Q: The target is a C2 domain-containing protein from Emiliania huxleyi: MADLSDVVGAEIDLTVISGRGLIPKDGGFGFGARTSDPYVAIAAVLPAARSGRGGHCEELGRTAVIAKNLNPRWDQAFKFHLHGRRFRGDMLLRLRVWDSDAMSADDPMGEAVVPVGDLLGGQVIERWYAVRPYAGCKKASGDLQLRISAVLRTALSVSSHQSVRLPHGVLGVGATW

The starting minibinder is: GLEKYRPAIYRLAREAIDQIEAKEILDVEVDVIVLKDGTVDFVVYVEYRDLKGKVRTHQAYWNIPESEIQ

A model of the two together, with the target as the first chain:
């Protein structure tokens, strides 16, 4: 294991392979009752200190929605780069499963949590992670199959690091997206 | 500086935006990290408003050999 005092970041390779036995949307009237349209939202979570300060959550990305399927297969790969203030060795990857709904707010289906510390050995981990309830999501079921690895970054591997904020007009971005 | 990477910065920022379904793009930031192995990391951070009006963030990342950057 690398000396964590020199680690300033990590590249994370994550594949959200599949889900199994995911919970159907509960209690709502609607088409497709007894099923869900699941997607996975991926966030990096920096736990708060014991004083309750310094916690942070950053959404990194999300999978496509798979319609009407409680055993979806996404096979969707993500590459994330967490560096500087966006990285700590005690951070977590939080994968929340949502039921997509075009007409109302999406319903939560539970969460799986992966400690980044488990990835710092450098090996590829492929396993099922339990989808569990959390505050705001009383019922959850099933598992997510994930493939995960991390490559560590140290200060000695970097020649320079610069950031730029892009002006909106140059990219053609606007309300019509 | 960053001038020699400007075309790649704008191209990769566009690619990152194309990965999301957004009503509005609120902010785009790009980290350019030159590595001693002769490659460059480009990390694009997009803050956006989704189709339901909720503010969200998205990250996209590329590592490109410096000899291949326009």

A: All structures and outcomes here are computed predictions, with no experimental check.

Q: What do I9V and K23Y do together?

A: Predicted binding is essentially unchanged, so the starting design remains the baseline. In the binder's helix, Ile9 meets target Val164 and Leu166, while the shorter valine reaches only Leu166. Binder Lys23 just grazes target Thr176, and tyrosine finds no lasting partner.

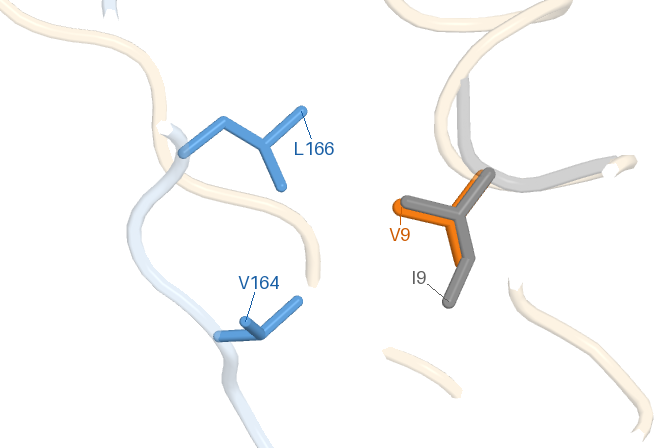
The I9V site beside target Val164 and Leu166, with the old side chain gray, the new one orange and target residues blue. Dashes in these pictures mark polar contacts in a single prediction; the discussion ignores those that don't recur across predictions.

Q: What about V34P, in the binder's first strand?

A: It is a predicted loss. Val34 makes backbone hydrogen bonds with target Ser159 and Ser160, whereas proline pairs with Leu156 in a shifted pose. Proline has no backbone NH, which probably upsets the original strand pairing.

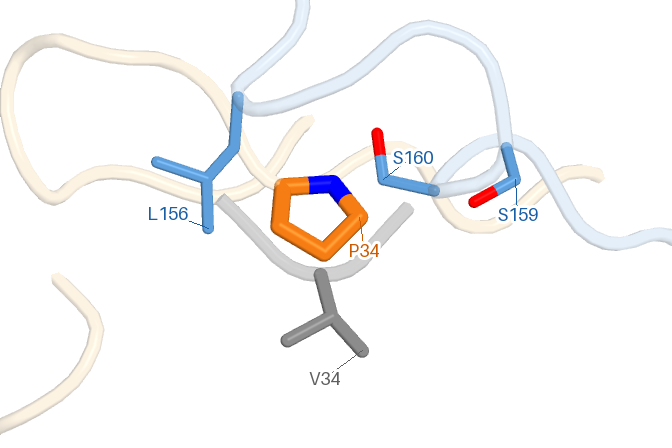
V34P with target Leu156, Ser159 and Ser160.

Q: How does a candidate with L2Q and K23V fare?

A: It is a poorer predicted binder and adopts a different pose. Leu2, in the helix, rests against target Gln162 and Val164; the polar glutamine meets His161 instead. Binder Val23 only brushes target Gly174. Either substitution could be responsible.

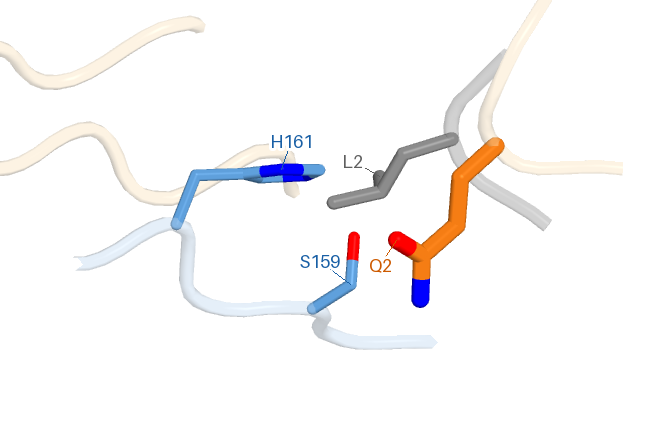
L2Q near target Ser159 and His161, with the old binder overlaid on the new pose.

Q: And I9P with Y10R?

A: The modelled interface deteriorates sharply, and no reliable pose emerges. Binder Ile9 and Tyr10 normally cover target Val164, Leu166, Val170 and Leu171. Proline may break the helix, and arginine may suit this hydrophobic patch poorly, but their effects cannot be separated.

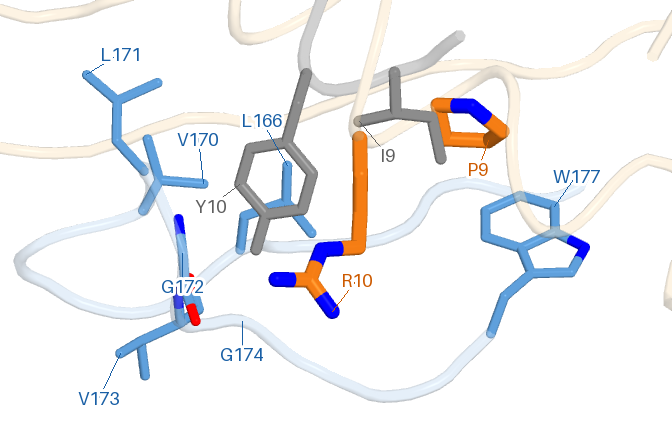
Y10R and I9P near target Leu166, Val170, Leu171 and Trp177.

Q: What happens with K23R and Q59F?

A: The pair brings a large predicted loss. Binder Arg23 has no stable contact. In the third strand, Gln59 hydrogen-bonds to the backbone of target Leu60 and His81 and lies against Phe80; phenylalanine sits by Glu58 and Arg86 instead. The lost bonds may matter, though neither substitution is isolated.

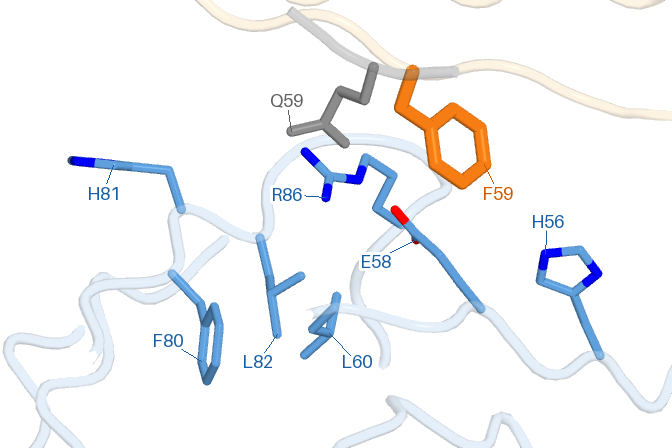
Q59F with target Glu58, Leu60, Phe80, His81 and Arg86.

Q: Do L35N and V43I make a difference?

A: The prediction hardly moves, and the baseline stays. Binder Asn35 gives up leucine's packing against target Val158. In the second strand, Ile43 keeps valine's contact with target His81 and adds His83. Both may be tolerated, or they may offset each other.

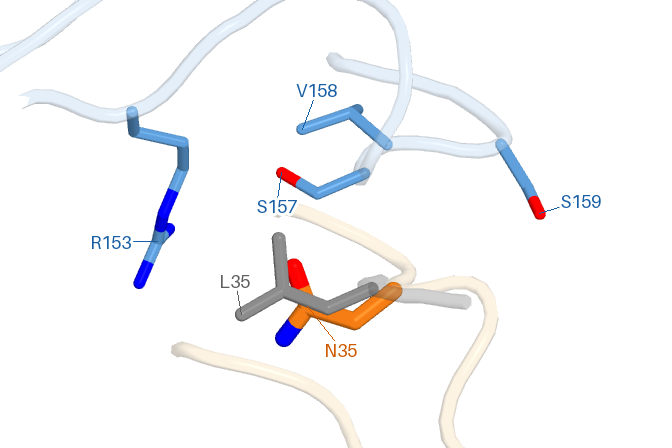
L35N with target Arg153, Ser157, Val158 and Ser159.

Q: What does R56N do in the third strand?

A: It is predicted to impair binding. Arg56 forms a salt bridge with target Glu59, despite lying near the like-charged Arg62. Asparagine loses that bridge, and binder Lys52 also loses its bonds. The attraction apparently outweighs the repulsion.

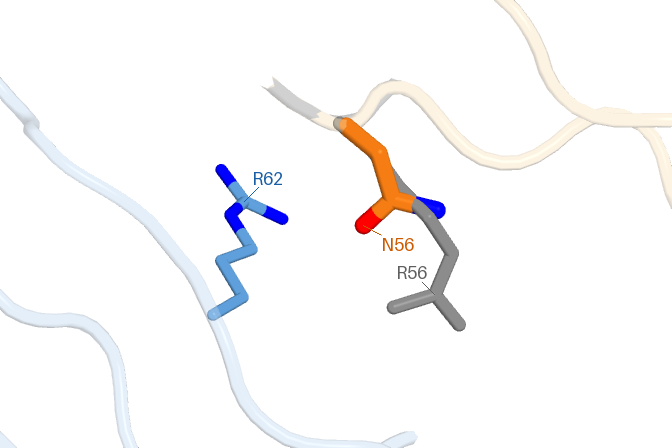
R56N near target Arg62, with the old binder overlaid on the new pose.

Q: How about L2Y?

A: This candidate is a much poorer predicted binder. Tyrosine still meets target Gln162 and Val164, but the pose shifts, and binder Val34 trades its backbone bond with target Ser159 for one with Leu156. The ring may be too bulky for the original arrangement.

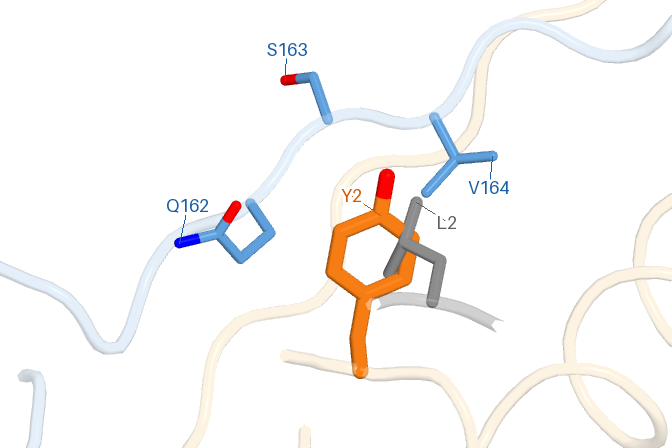
L2Y with target Gln162, Ser163 and Val164.

Q: And K52N, in a binder loop?

A: The modelled interface deteriorates. Lys52 hydrogen-bonds to the backbone of target Asp101 and Ser104 and forms a salt bridge with Asp106. Asparagine keeps none of these, probably lacking the reach and charge for this acidic loop.

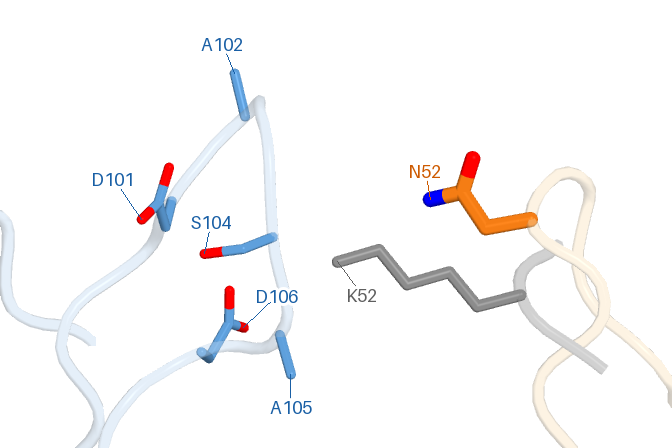
K52N with target Asp101, Ser104 and Asp106.

Q: What comes of pairing K23Y with V43H?

A: A large predicted loss. Binder Tyr23 again has no lasting partner, while His43 contacts target His81 and His83, where valine meets only His81. Isoleucine reaches the same pair without a net loss, so histidine's polarity or shape is a suspect, although the accompanying substitutions differ.

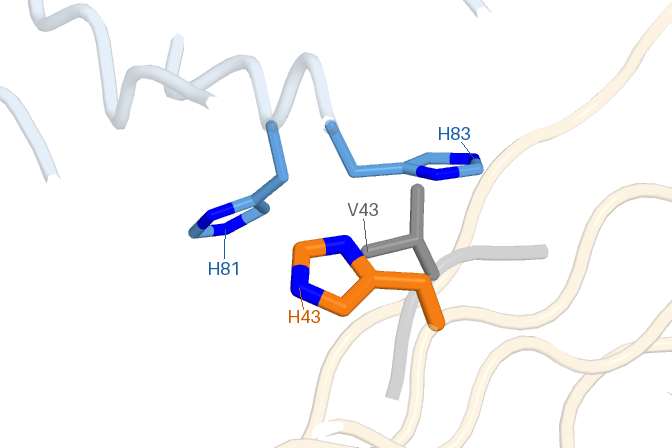
V43H with target His81 and His83.

Q: What about D41Y with H58W?

A: Together they are predicted to impair binding. In the second strand, Asp41 hydrogen-bonds to target His81 and forms a salt bridge with Arg153. Tyrosine still touches both and removes a like-charge pairing with target Glu11, but gives up the bridge, a possible cost. Binder residue 58 makes only glancing contact before and after.

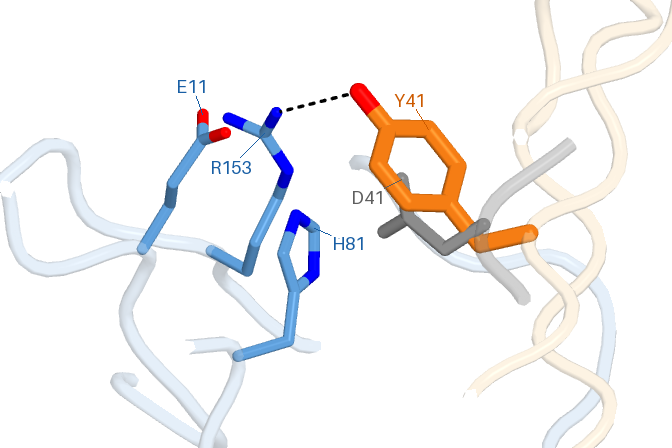
D41Y with target Glu11, His81 and Arg153.

Q: How do I17V and Y61H fare?

A: They make a poorer predicted binder. In the helix, Val17 keeps isoleucine's contact with target Trp177. In the third strand, Tyr61 hydrogen-bonds to target Glu11 and lies against Lys79 and His81, while histidine retains only His81. That smaller footprint may contribute.

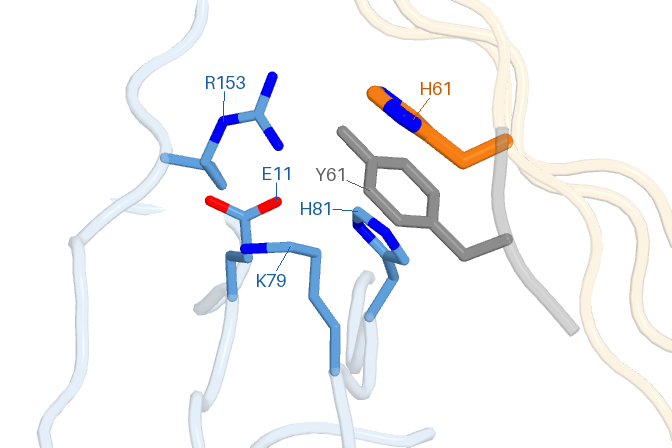
Y61H with target Glu11, Lys79 and His81.

Q: What do L2A and V30I do?

A: The modelled interface improves, and this candidate becomes the baseline. Binder Ala2 gives up target Val164 but adds a backbone hydrogen bond to Gln162. In the first strand, Ile30 keeps valine's backbone bond with target Val164 and its contact with Leu166. Binder Ile25 gains a backbone bond with target Gly174, while the helix loses some packing. The strand may be better seated, but neither substitution can take sole credit.

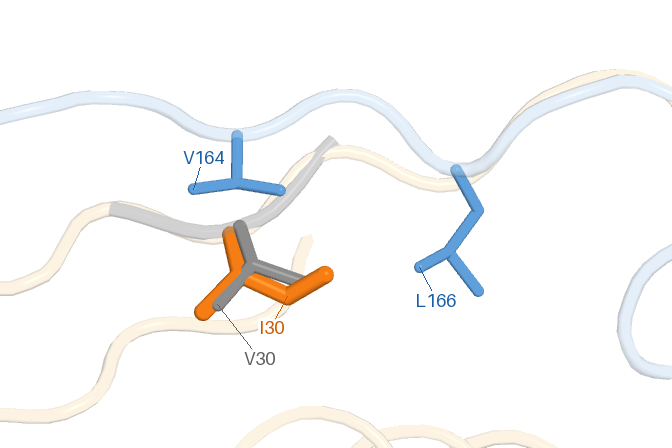
V30I with target Val164 and Leu166.

Q: On that baseline, what does I33T do?

A: It gives a predicted loss. Binder Ile33 nestles against target Val158 and His161. Threonine keeps Val158 and hydrogen-bonds to His161, but this apparently does not replace the hydrophobic packing. Binder Lys52 also loses contacts with the acidic loop.

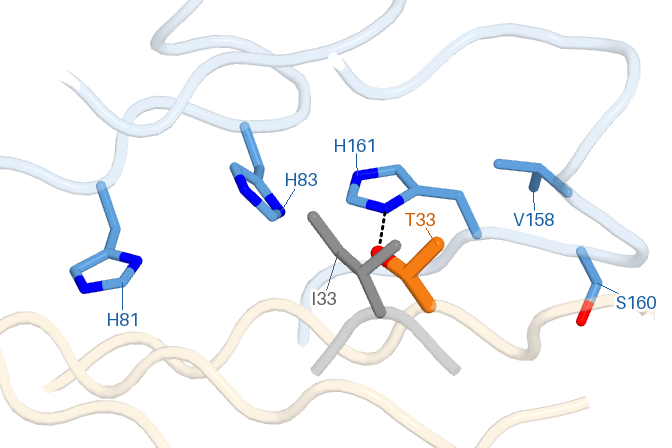
I33T with target His83, Val158 and His161.

Q: And N63L, in the third strand?

A: This is a predicted gain, carried forward into the baseline. Asn63 only skims target Arg153, whereas leucine settles against His81, plausibly because a nonpolar side chain covers that ring well. Binder Glu29 also gains salt bridges with target Arg85 and Arg86, but those appear with I33T too, so they are unlikely to explain the gain alone.

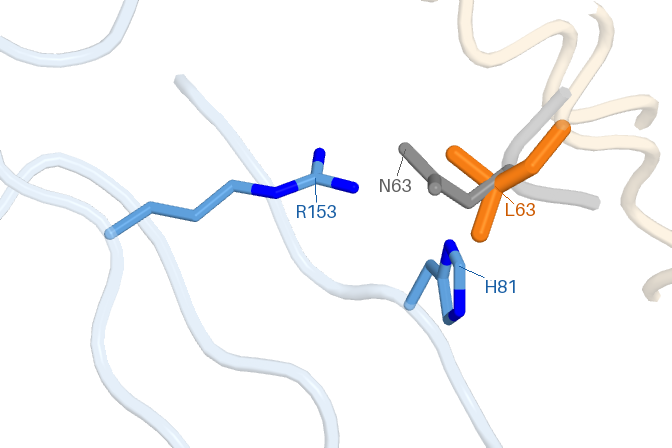
N63L with target His81 and Arg153.

Q: What about K23M?

A: The modelled interface deteriorates markedly. Binder Lys23 makes only faint contact with target Trp177, and methionine has no stable partner. Yet the pose shifts, with binder Val34 pairing with target Leu156. The local contacts do not explain so large an effect.

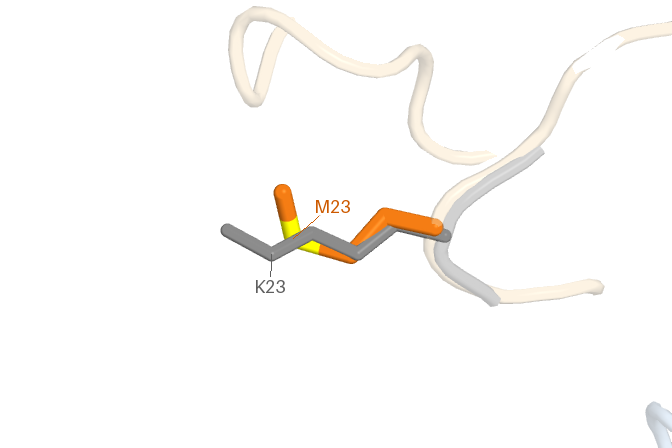
K23M, with the old binder overlaid on the new pose and no target residue close enough to draw.

Q: How does I33N with K36L turn out?

A: It is a far poorer predicted binder. Binder Asn33 hydrogen-bonds to target His161 but loses Val158. In the loop after the first strand, Leu36 keeps lysine's backbone pairing with target Ser157 but loses the hydrogen bond to Leu156 and contact with Val158. Both changes uncover Val158, a possible cause, though their shares are unknown.

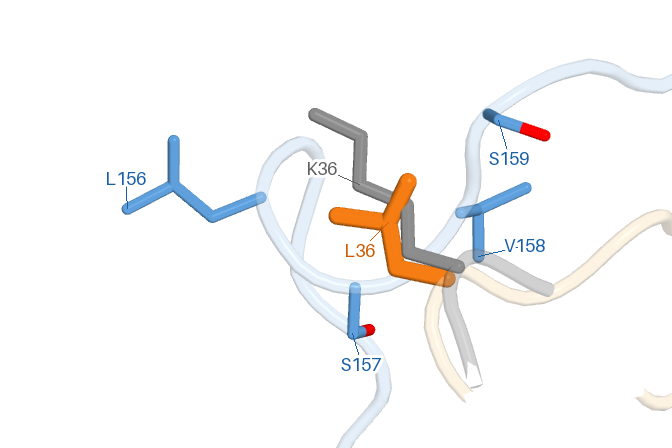
K36L with target Leu156, Ser157, Val158 and Ser159.

Q: Which design is best overall?

A: The one carrying L2A, V30I and N63L, with a confidently modelled interface and a large predicted gain over the start: GAEKYRPAIYRLAREAIDQIEAKEILDVEIDVIVLKDGTVDFVVYVEYRDLKGKVRTHQAYWLIPESEIQ

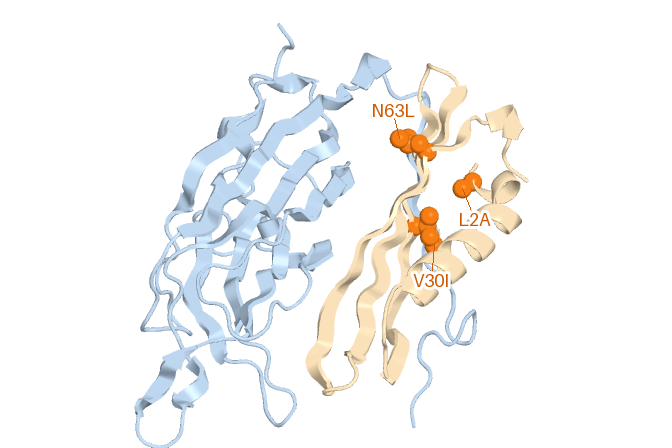
The final complex, with the target pale blue, the binder pale orange and the side chains that differ from the start as orange spheres.

Q: What does this target want from a binder?

A: The predictions favor a strand that pairs with the target's backbone from Ser159 to Leu166, through binder Val28, Ile30, Val32 and Val34, with Ile25 and Lys36 bonding at either end. Hydrophobic side chains suit the surroundings: binder Tyr10, Ile17 and Ile30 cover target Leu166, Val170 and Leu171, and Ile33 covers Val158. Binder Val43, Tyr61 and Leu63 gather around target His81, where Gln59 adds a hydrogen bond.

They also favor matched charges: binder Lys52 at target Asp106, Arg56 at Glu59, Asp41 at Arg153, and Asp27, Glu29 and Asp31 among Arg85, Arg86 and Arg165.

They disfavor proline in the pairing strand, a bulky ring at binder position 2, polar residues at 33, and loss of the positive charge at 52 or 56. Binder Lys23 is best kept despite its scant contact. Proline in the helix, histidine at 43 and phenylalanine at 59 call for caution, though each appears only alongside another substitution.